# Editing a nanobody against the ribonuclease VapC

The surface of VapC that this nanobody covered was mostly helical, with tyrosines, leucines and alanines set among charged side chains. VapC is a bacterial ribonuclease. Every structure here was predicted, and every effect on binding was computed from the modelled interface rather than measured.

Target sequence: MIVVDSSAFIEYYRPQGNKVASQLVGEAIANDQVLVNGIIQAEIVAFAPSKREFELLTVDFSAFHWLDLTKHIFDLATELGFTMRQKGFTLPTTDLLIAATALHTQSTLYHLDKHFVVISDHTSLKQVDLR

Starting nanobody: QVQLQESGGGLVQAGESLRLSCAASGGTLSKYSLGWFRQAPGKEREFVASIWWRNGITYAMDFVKGRFTISRDNSKNTLYLQMNSLKPEDTAVYYCAALRGGSFRFRPESDLYWGQGTQVTVSS

Modelled complex:
């Protein structure tokens, strides 16, 4: 499975987004490999510029695989955040929850956010940096 | 690569119905969204409706909701557009299109595979 971070989804959905990111996200969608959680959905769909775009994005997200943010996922994200802070890195909570989703499901994370590279340097997180 | 062939266009009277077909070949359709665009004389090509082939989820533009229904037949690899209560302003060339993955509305037309088009003419 492939977890697509909001930073990568933005490139896919914008008219002239990063070509490599758009192509890789598009292939993940075509192959039915996309896994999302509530953070990713909220970050993309809630910021739709109109009701029409909101409806279209809602349809797209209904077709992706879904992981609930359970107590266990929050526990993993909490432990990750503490461990990384002990190593000198303070990371956004939303990034921690997305990384925990990818780690828990053994998924590859597509992103354009340096925080995930830092996490992958200290964990088994599989990631593709699309910057 | 997916190949698309439209059929079922023609001349009809206002208020009548018409069903367009699009035969798809050359690909694994479960990896695609398929849909319809139309282009009236002197106008830009516009999105009409789409279906995500794998799960049957559909979207249609407001200007056709309640009149047009998009559907598919998995056994025949065929996309349909049932057009009811046709109006003269529905006169256009109707194009079948395919996209690998998600929604047509967010992708440039250069990402789409296109059929040749079928003419629909609605007289008053």
């Amino acid at each position: 499975m492939i977890v697509v971070d909001s930073s990568a989804f933005i490139e896919y959905y914008r008219p002239q987004g990063n070509k490599v990111a758009s192509q890789l996200v598009g292939e993940a969608i075509a192959n039915d490999q996309v896994l999302v959680n509530g953070i990713i959905q909220a970050e993309i769909v809630a910021f739709a510029p109109s009701k029409r775009e909101f409806e279209l994005l809602t349809v797209d997200f209904s077709a992706f695989h879904w992981l609930d943010l359970t107590k266990h996922i929050f526990d993993l994200a909490t432990e990750l955040g503490f461990t990384m802070r002990q190593k000198g890195f303070t990371l956004p909570t939303t990034d921690l929850l997305i990384a925990a989703t990818a780690l828990h499901t053994q998924s590859t994370l597509y992103h354009l956010d340096k925080h995930f590279v830092v996490i992958s340097d200290h964990t088994s997180l599989k990631q593709v940096d699309l910057r | 690569q997916v190949q698309l062939q439209e059929s079922g266009g023609g001349l009809v009277q206002a208020g009548e119905s018409l069903r367009l077909s699009c035969a798809a070949s050359g690909g694994t359709l479960s990896k695609y969204s398929l849909g319809w665009f139309r282009q009236a004389p002197g106008k830009e090509r516009e999105f009409v409706a789409s279906i995500w082939w794998r799960n049957g989820i559909t979207y249609a533009m407001d200007f056709v909701k309640g009149r047009f229904t998009i559907s598919r037949d998995n056994s025949k690899n065929t996309l349909y557009l049932q057009m009811n209560s046709l109006k003269p302003e529905d006169t256009a060339v109707y194009y079948c299109a395919a996209l690998r993955g998600g929604s047509f509305r967010f992708r440039p037309e250069s990402d789409l595979y296109w059929g040749q088009g079928t003419q629909v003419t609605v007289s008053s």

Residues are numbered sequentially along each chain, without an antibody numbering scheme.

All three of the nanobody's binding loops, or CDRs, reached the target in the starting model. K31 in CDR1 hydrogen bonded to target N31. In CDR2, W52 lay against target I29, D60 and A63, and R54 formed a salt bridge with target D32. In CDR3, R100 paired with target E27, while F106 and R107 met target Y13 and Y12, respectively. Each new design was built on and compared with the best so far, called the working design.

## Y59F/R100Y/D111H

Combining Y59F in CDR2 with R100Y and D111H in CDR3 made the modelled interaction much weaker. Binder Y59 had rested on target L56, R100 had formed a salt bridge with target E27, and D111 had made no consistent contact. Tyrosine cannot replace arginine's positive charge, which may have mattered, but the variant could not be placed reliably and no single edit could be blamed.

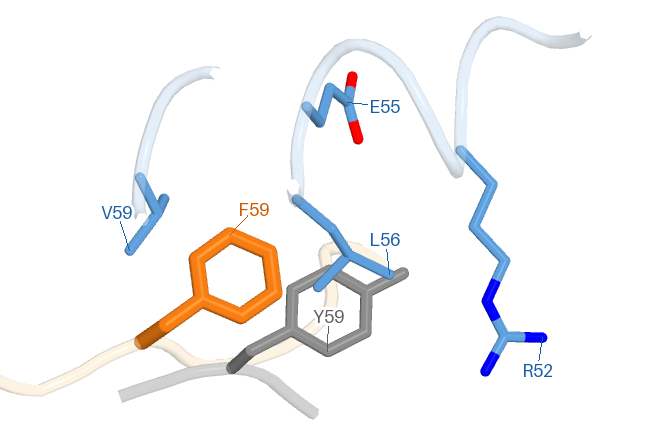
Y59F near target R52, E55, L56 and V59, with the old side chain in gray, the new one in orange and target residues in blue. Dashes in these pictures mark polar contacts in a single prediction; the description keeps to bonds found in a majority of the models.

## K31R/F106A/D111H

K31R in CDR1, together with F106A and D111H in CDR3, was strongly disfavored by the calculation. Binder K31 had touched target A30 and N31, and the ring of F106 had nestled among target Y13, E53, L56 and L57. Alanine removes that ring, a plausible cost on a largely hydrophobic patch, although the new binding geometry was too uncertain to confirm it.

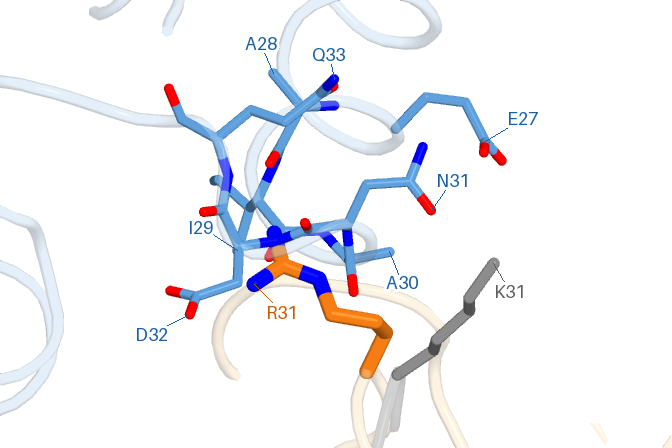
K31R, with the variant laid onto the earlier pose, beside target residues E27 through Q33.

## K31I

The single CDR1 edit K31I was predicted to diminish binding sharply. Lysine had leaned on target A30 and hydrogen bonded to target N31, whereas the variant found no dependable placement. Isoleucine is shorter, branched and unable to form side-chain hydrogen bonds, so the position probably needed reach and a polar tip.

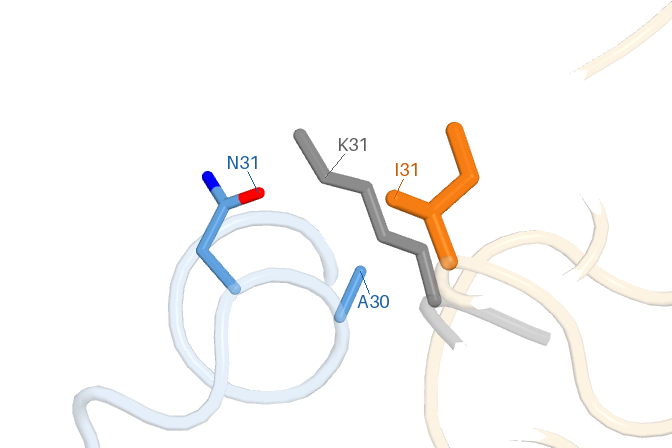
K31I next to target A30 and N31.

## K31G/Y59R/F106L

With K31G/Y59R/F106L, one edit in each CDR, the modelled interaction became far weaker. Glycine removed the side chain that had reached target N31, arginine put a charge where tyrosine had covered target L56, and leucine replaced the aromatic ring beside target Y13. Any of these could have contributed, and the model gave no trustworthy view of the new contacts.

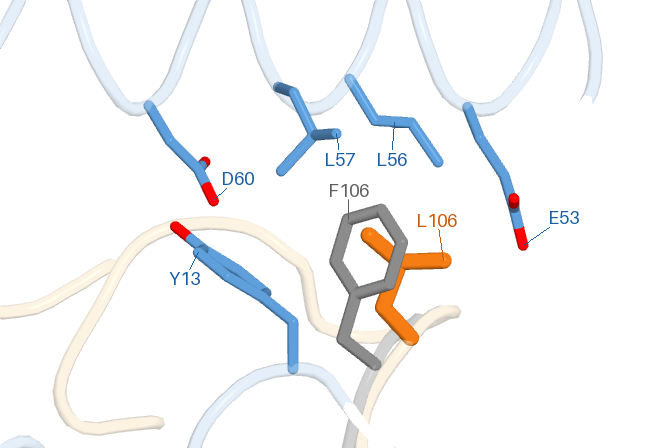
F106L among target Y13, E53, L56, L57 and D60.

## G102H

G102H, in CDR3, was expected to hurt binding badly. The glycine had only grazed target Y12, I29 and D60, and the histidine variant had no clear position on the target. A glycine with little contact can still matter, because it fits tight spaces and permits backbone angles that other residues resist.

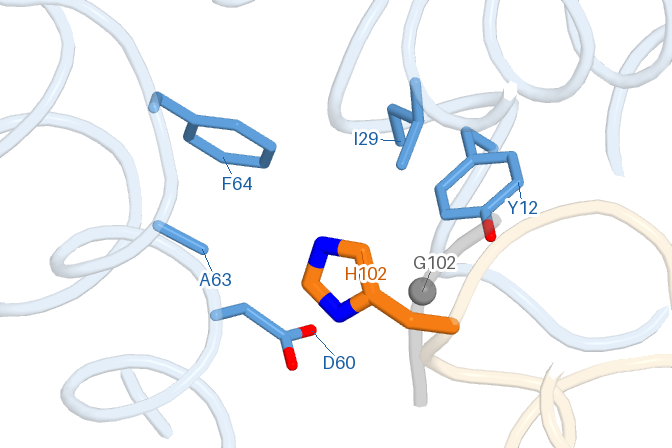
G102H with target Y12, I29, D60, A63 and F64.

## G102F

G102F, at the same CDR3 position, was also heavily disfavored by the calculation. A hydrophobic ring might seem suited to nearby target Y12 and I29, yet no convincing complex emerged. Since polar and nonpolar rings fared alike, the likelier problem was bulk or the loss of glycine's backbone freedom.

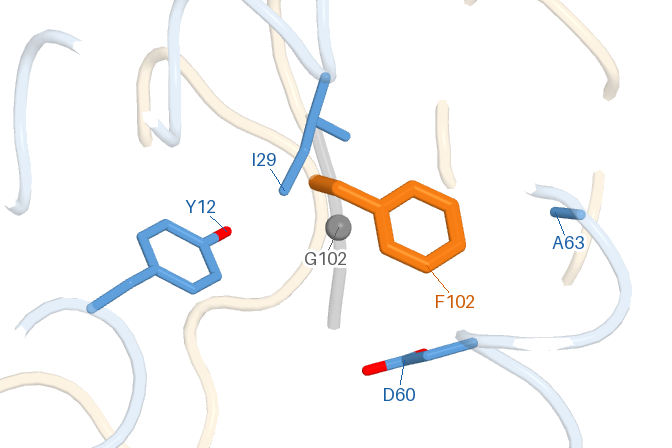
G102F near target Y12, I29, D60 and A63.

## G101E/R105Y/F106Y

The CDR3 edits G101E/R105Y/F106Y greatly weakened the modelled interaction. Binder G101 had skimmed target G26, I29 and A30, R105 had lain along target R52 and L56, and F106 had covered the neighboring hydrophobic patch. Glutamate may have crowded the loop, or the new tyrosines may have fitted poorly. Without a reliable pose, these possibilities could not be separated.

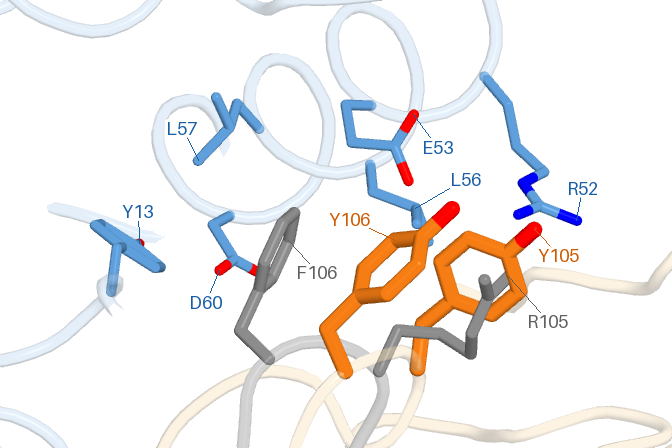
F106Y and R105Y, with the variant laid onto the earlier pose, near target Y13, R52, E53, L56, L57 and D60.

## R100M/R105W/R107T

For R100M/R105W/R107T, all in CDR3, the prediction was a steep drop in binding. Binder R100 had paired with target E27, R105 had touched target R52 and L56, and R107 had hydrogen bonded to the backbone of target Y12. The edits removed much of the loop's positive charge and reshaped its surface at once, leaving both the pose and the cause uncertain.

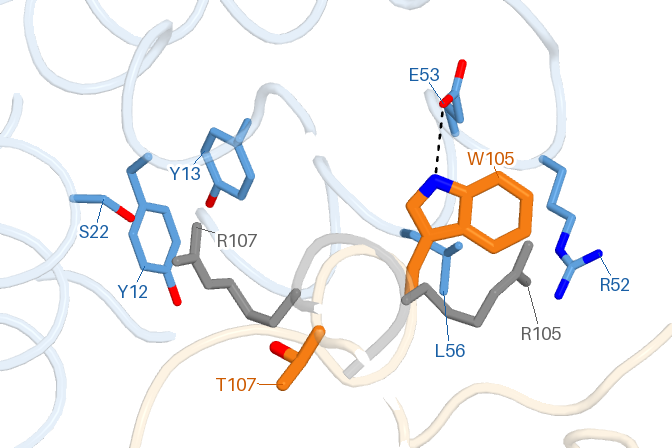
R105W and R107T with target Y12, Y13, S22, R52, E53 and L56.

## R107V

On its own, the CDR3 edit R107V was expected to hurt binding severely. Arginine had stretched along target Y12 and donated a hydrogen bond to its backbone. Valine has neither that length nor a side-chain donor, which may explain why the nanobody no longer settled into a well-defined position.

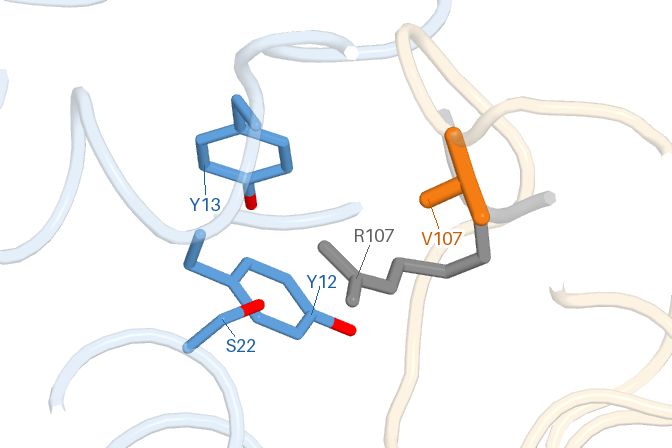
R107V beside target Y12, Y13 and S22.

## R107F

R107F likewise left the modelled interaction much weaker. Phenylalanine at this CDR3 position could in principle stack with target Y12, but no credible arrangement was found. With small and large hydrophobic replacements both disfavored, arginine's hydrogen bonding or charge seemed to be the missing ingredient.

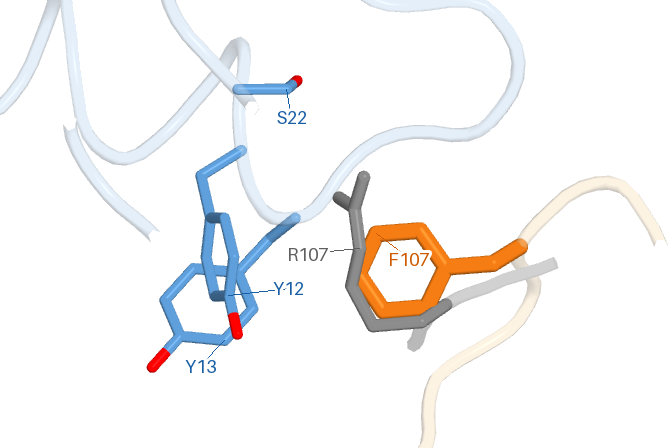
R107F beside target Y12, Y13 and S22.

## K31D/G102D/R107W

K31D in CDR1, with G102D and R107W in CDR3, was predicted to diminish binding greatly. The edits reversed the charge beside target N31, added a side chain near target I29 and D60, and removed the arginine that had held target Y12. The new contacts were unresolved, but each of these positions had already proved sensitive to single edits.

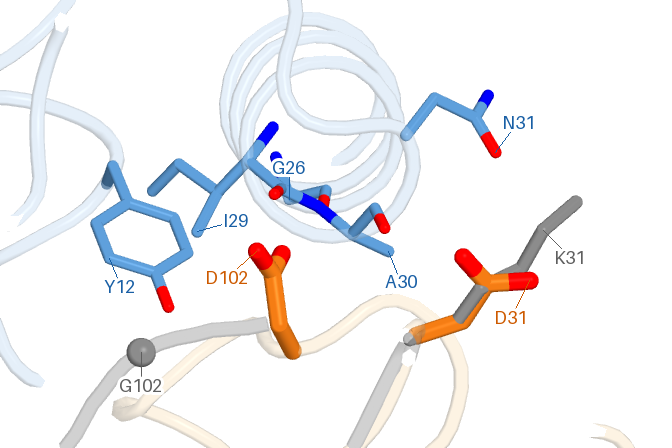
G102D and K31D, with the variant laid onto the earlier pose, near target Y12, G26, I29, A30 and N31.

## W52S

W52S in CDR2 was disfavored by the calculation, though less severely than the preceding designs. Tryptophan had spread across target I29, D60 and A63, and the serine variant's placement was doubtful. A small polar side chain probably offered too little nonpolar surface for this part of the target.

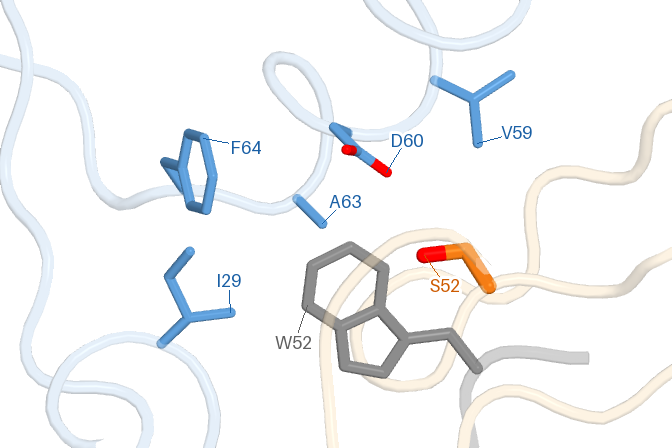
W52S with target I29, V59, D60, A63 and F64.

## F106V

After F106V in CDR3, the modelled interaction got weaker. Phenylalanine had contacted target Y13, E53, L56 and L57, but valine reached only Y13. Binder S103 picked up a contact with target L56, apparently without making up the loss. This isolated edit suggested that hydrophobicity alone was insufficient: the side chain also had to span the patch.

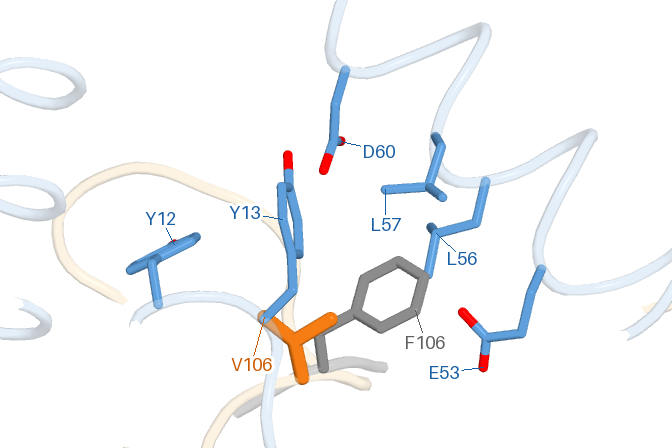
F106V among target Y12, Y13, E53, L56, L57 and D60.

## R105S

R105S in CDR3 was predicted to boost binding. Arginine had touched target R52 and L56, placing its positive charge close to that of R52. Serine kept the L56 contact without the charge, so relief of repulsion was a likely explanation. Binder R54 also gained a hydrogen bond to the backbone of target A30. This variant replaced the starting nanobody as the working design, and R105S was carried forward.

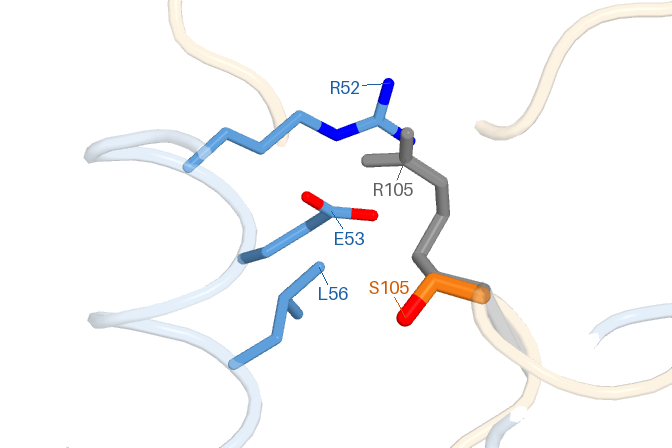
R105S near target R52, E53 and L56.

## K31R

Adding K31R in CDR1 weakened the modelled interaction relative to the new working design. Arginine preserved the hydrogen bond to target N31 but lost lysine's contact with target A30. The charge was unchanged, so the broader tip may simply have fitted this spot less well. The edit was not kept.

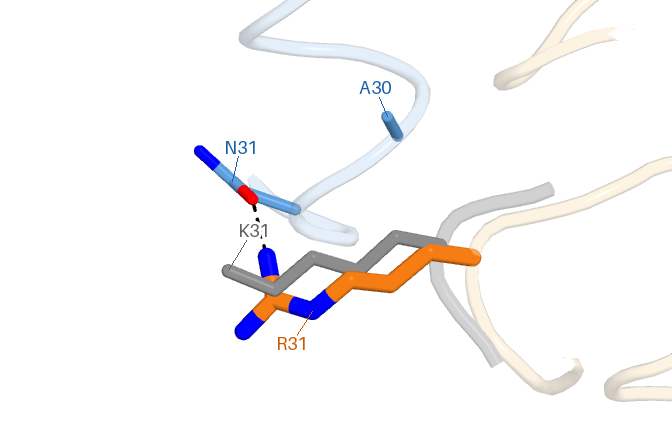
K31R next to target A30 and N31.

## L34M/R100Y/F106A

L34M in CDR1, combined with R100Y and F106A in CDR3, was expected to hurt binding. Binder position 34 made no lasting target contact before or after. Y100 lay against target E27 and A30 but gave up the salt bridge, while A106 retained only target Y13. That retreat from the leucines resembled F106V and plausibly contributed, although the edits were not separated.

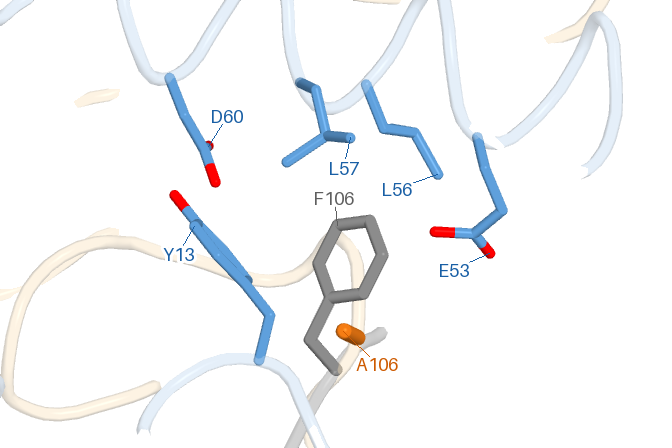
F106A with target Y13, E53, L56, L57 and D60.

## Y59F/R100Y/F106A

Pairing Y59F in CDR2 with R100Y/F106A was also disfavored by the calculation. Binder F59 covered target E55 and L56 just as tyrosine had in the working design. Y100 touched target E27 and A30, with a hydrogen bond to E27 replacing the salt bridge. A106 again reached only target Y13, and binder R54 lost its hydrogen bond to target A30. The losses apparently outweighed the new contacts, and the working design stayed unchanged.

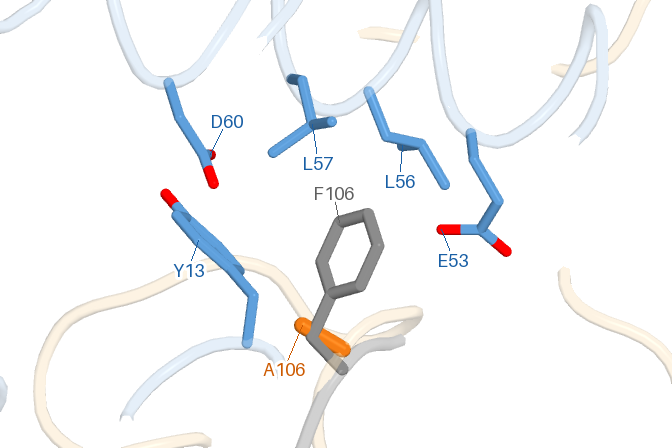
F106A near target Y13, E53, L56, L57 and D60.

## K31R/W52V/R100Y

With K31R/W52V/R100Y, one edit in each CDR, the modelled interaction became much stronger. The nanobody shifted on the target. Binder R31 left target A30 and N31 to lie against D32 and H65, forming a salt bridge with D32 and hydrogen bonds to H65 and the A63 backbone. V52 only brushed target V59, S62 and A63, in place of tryptophan's fuller contact with I29, D60 and A63. Position 100 traded its salt bridge with target E27 for a tyrosine resting on target D32.

Elsewhere, binder R54 let go of target A30 and D32 and hydrogen bonded to the backbone of target S62. Binder N55 bonded to both the backbone and side chain of that serine.

Removing the bulky tryptophan may have allowed the shift, giving arginine an acidic partner and new hydrogen bond acceptors. Still, K31R had been disfavored alone, R100Y had appeared only in disfavored combinations, and W52V was never tried separately. The credit belonged to the set, which was kept in the working design.

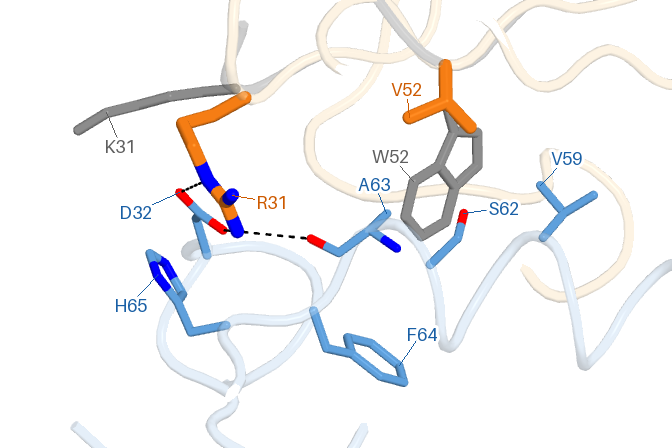
K31R and W52V, with the old binder laid onto the new pose, near target D32, V59, S62, A63, F64 and H65.

## The final design: K31R/W52V/R100Y/R105S

The best design overall carried K31R/W52V/R100Y/R105S. It was predicted to bind far better than the starting nanobody, and its interface was modelled with confidence.

Final sequence: QVQLQESGGGLVQAGESLRLSCAASGGTLSRYSLGWFRQAPGKEREFVASIVWRNGITYAMDFVKGRFTISRDNSKNTLYLQMNSLKPEDTAVYYCAALYGGSFSFRPESDLYWGQGTQVTVSS

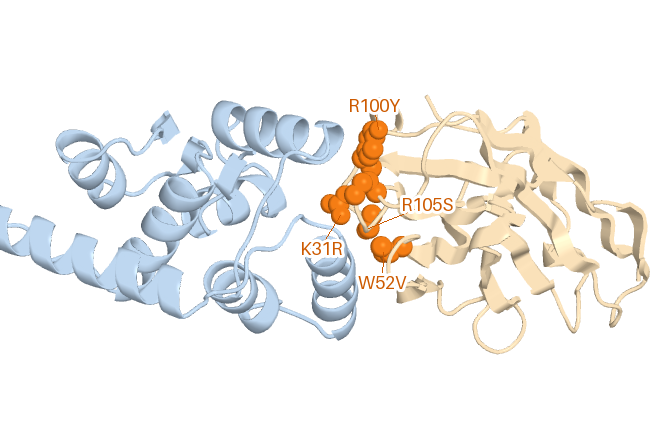
The whole final complex, with VapC in pale blue, the nanobody in pale orange and side chains that differ from the start as orange spheres.

## What VapC wants from a binder

The predictions favored a large hydrophobic anchor at binder position 106. In the final model, phenylalanine there contacted target Y12, Y13, L56, L57 and D60, and its backbone hydrogen bonded to Y12. Around it, binder Y59 covered target E55 and L56, S103 met target V59 and D60, and R107 rested on target I29. At position 105, small, neutral serine was preferred to an arginine beside target R52.

The rest of the favored interface was more polar, with binder R31 and Y100 meeting target D32, and binder R54 and N55 hydrogen bonding to target S62. This arrangement appeared when R31, V52 and Y100 came together, so they are best treated as a unit.

In the original pose, the calculations argued against shrinking binder F106, putting rings at G102, placing serine at 52, or swapping K31 or R107 for hydrophobic residues. Those edits were not retested after the shift, and K31R showed that a side chain's predicted value could depend on the edits that accompanied it.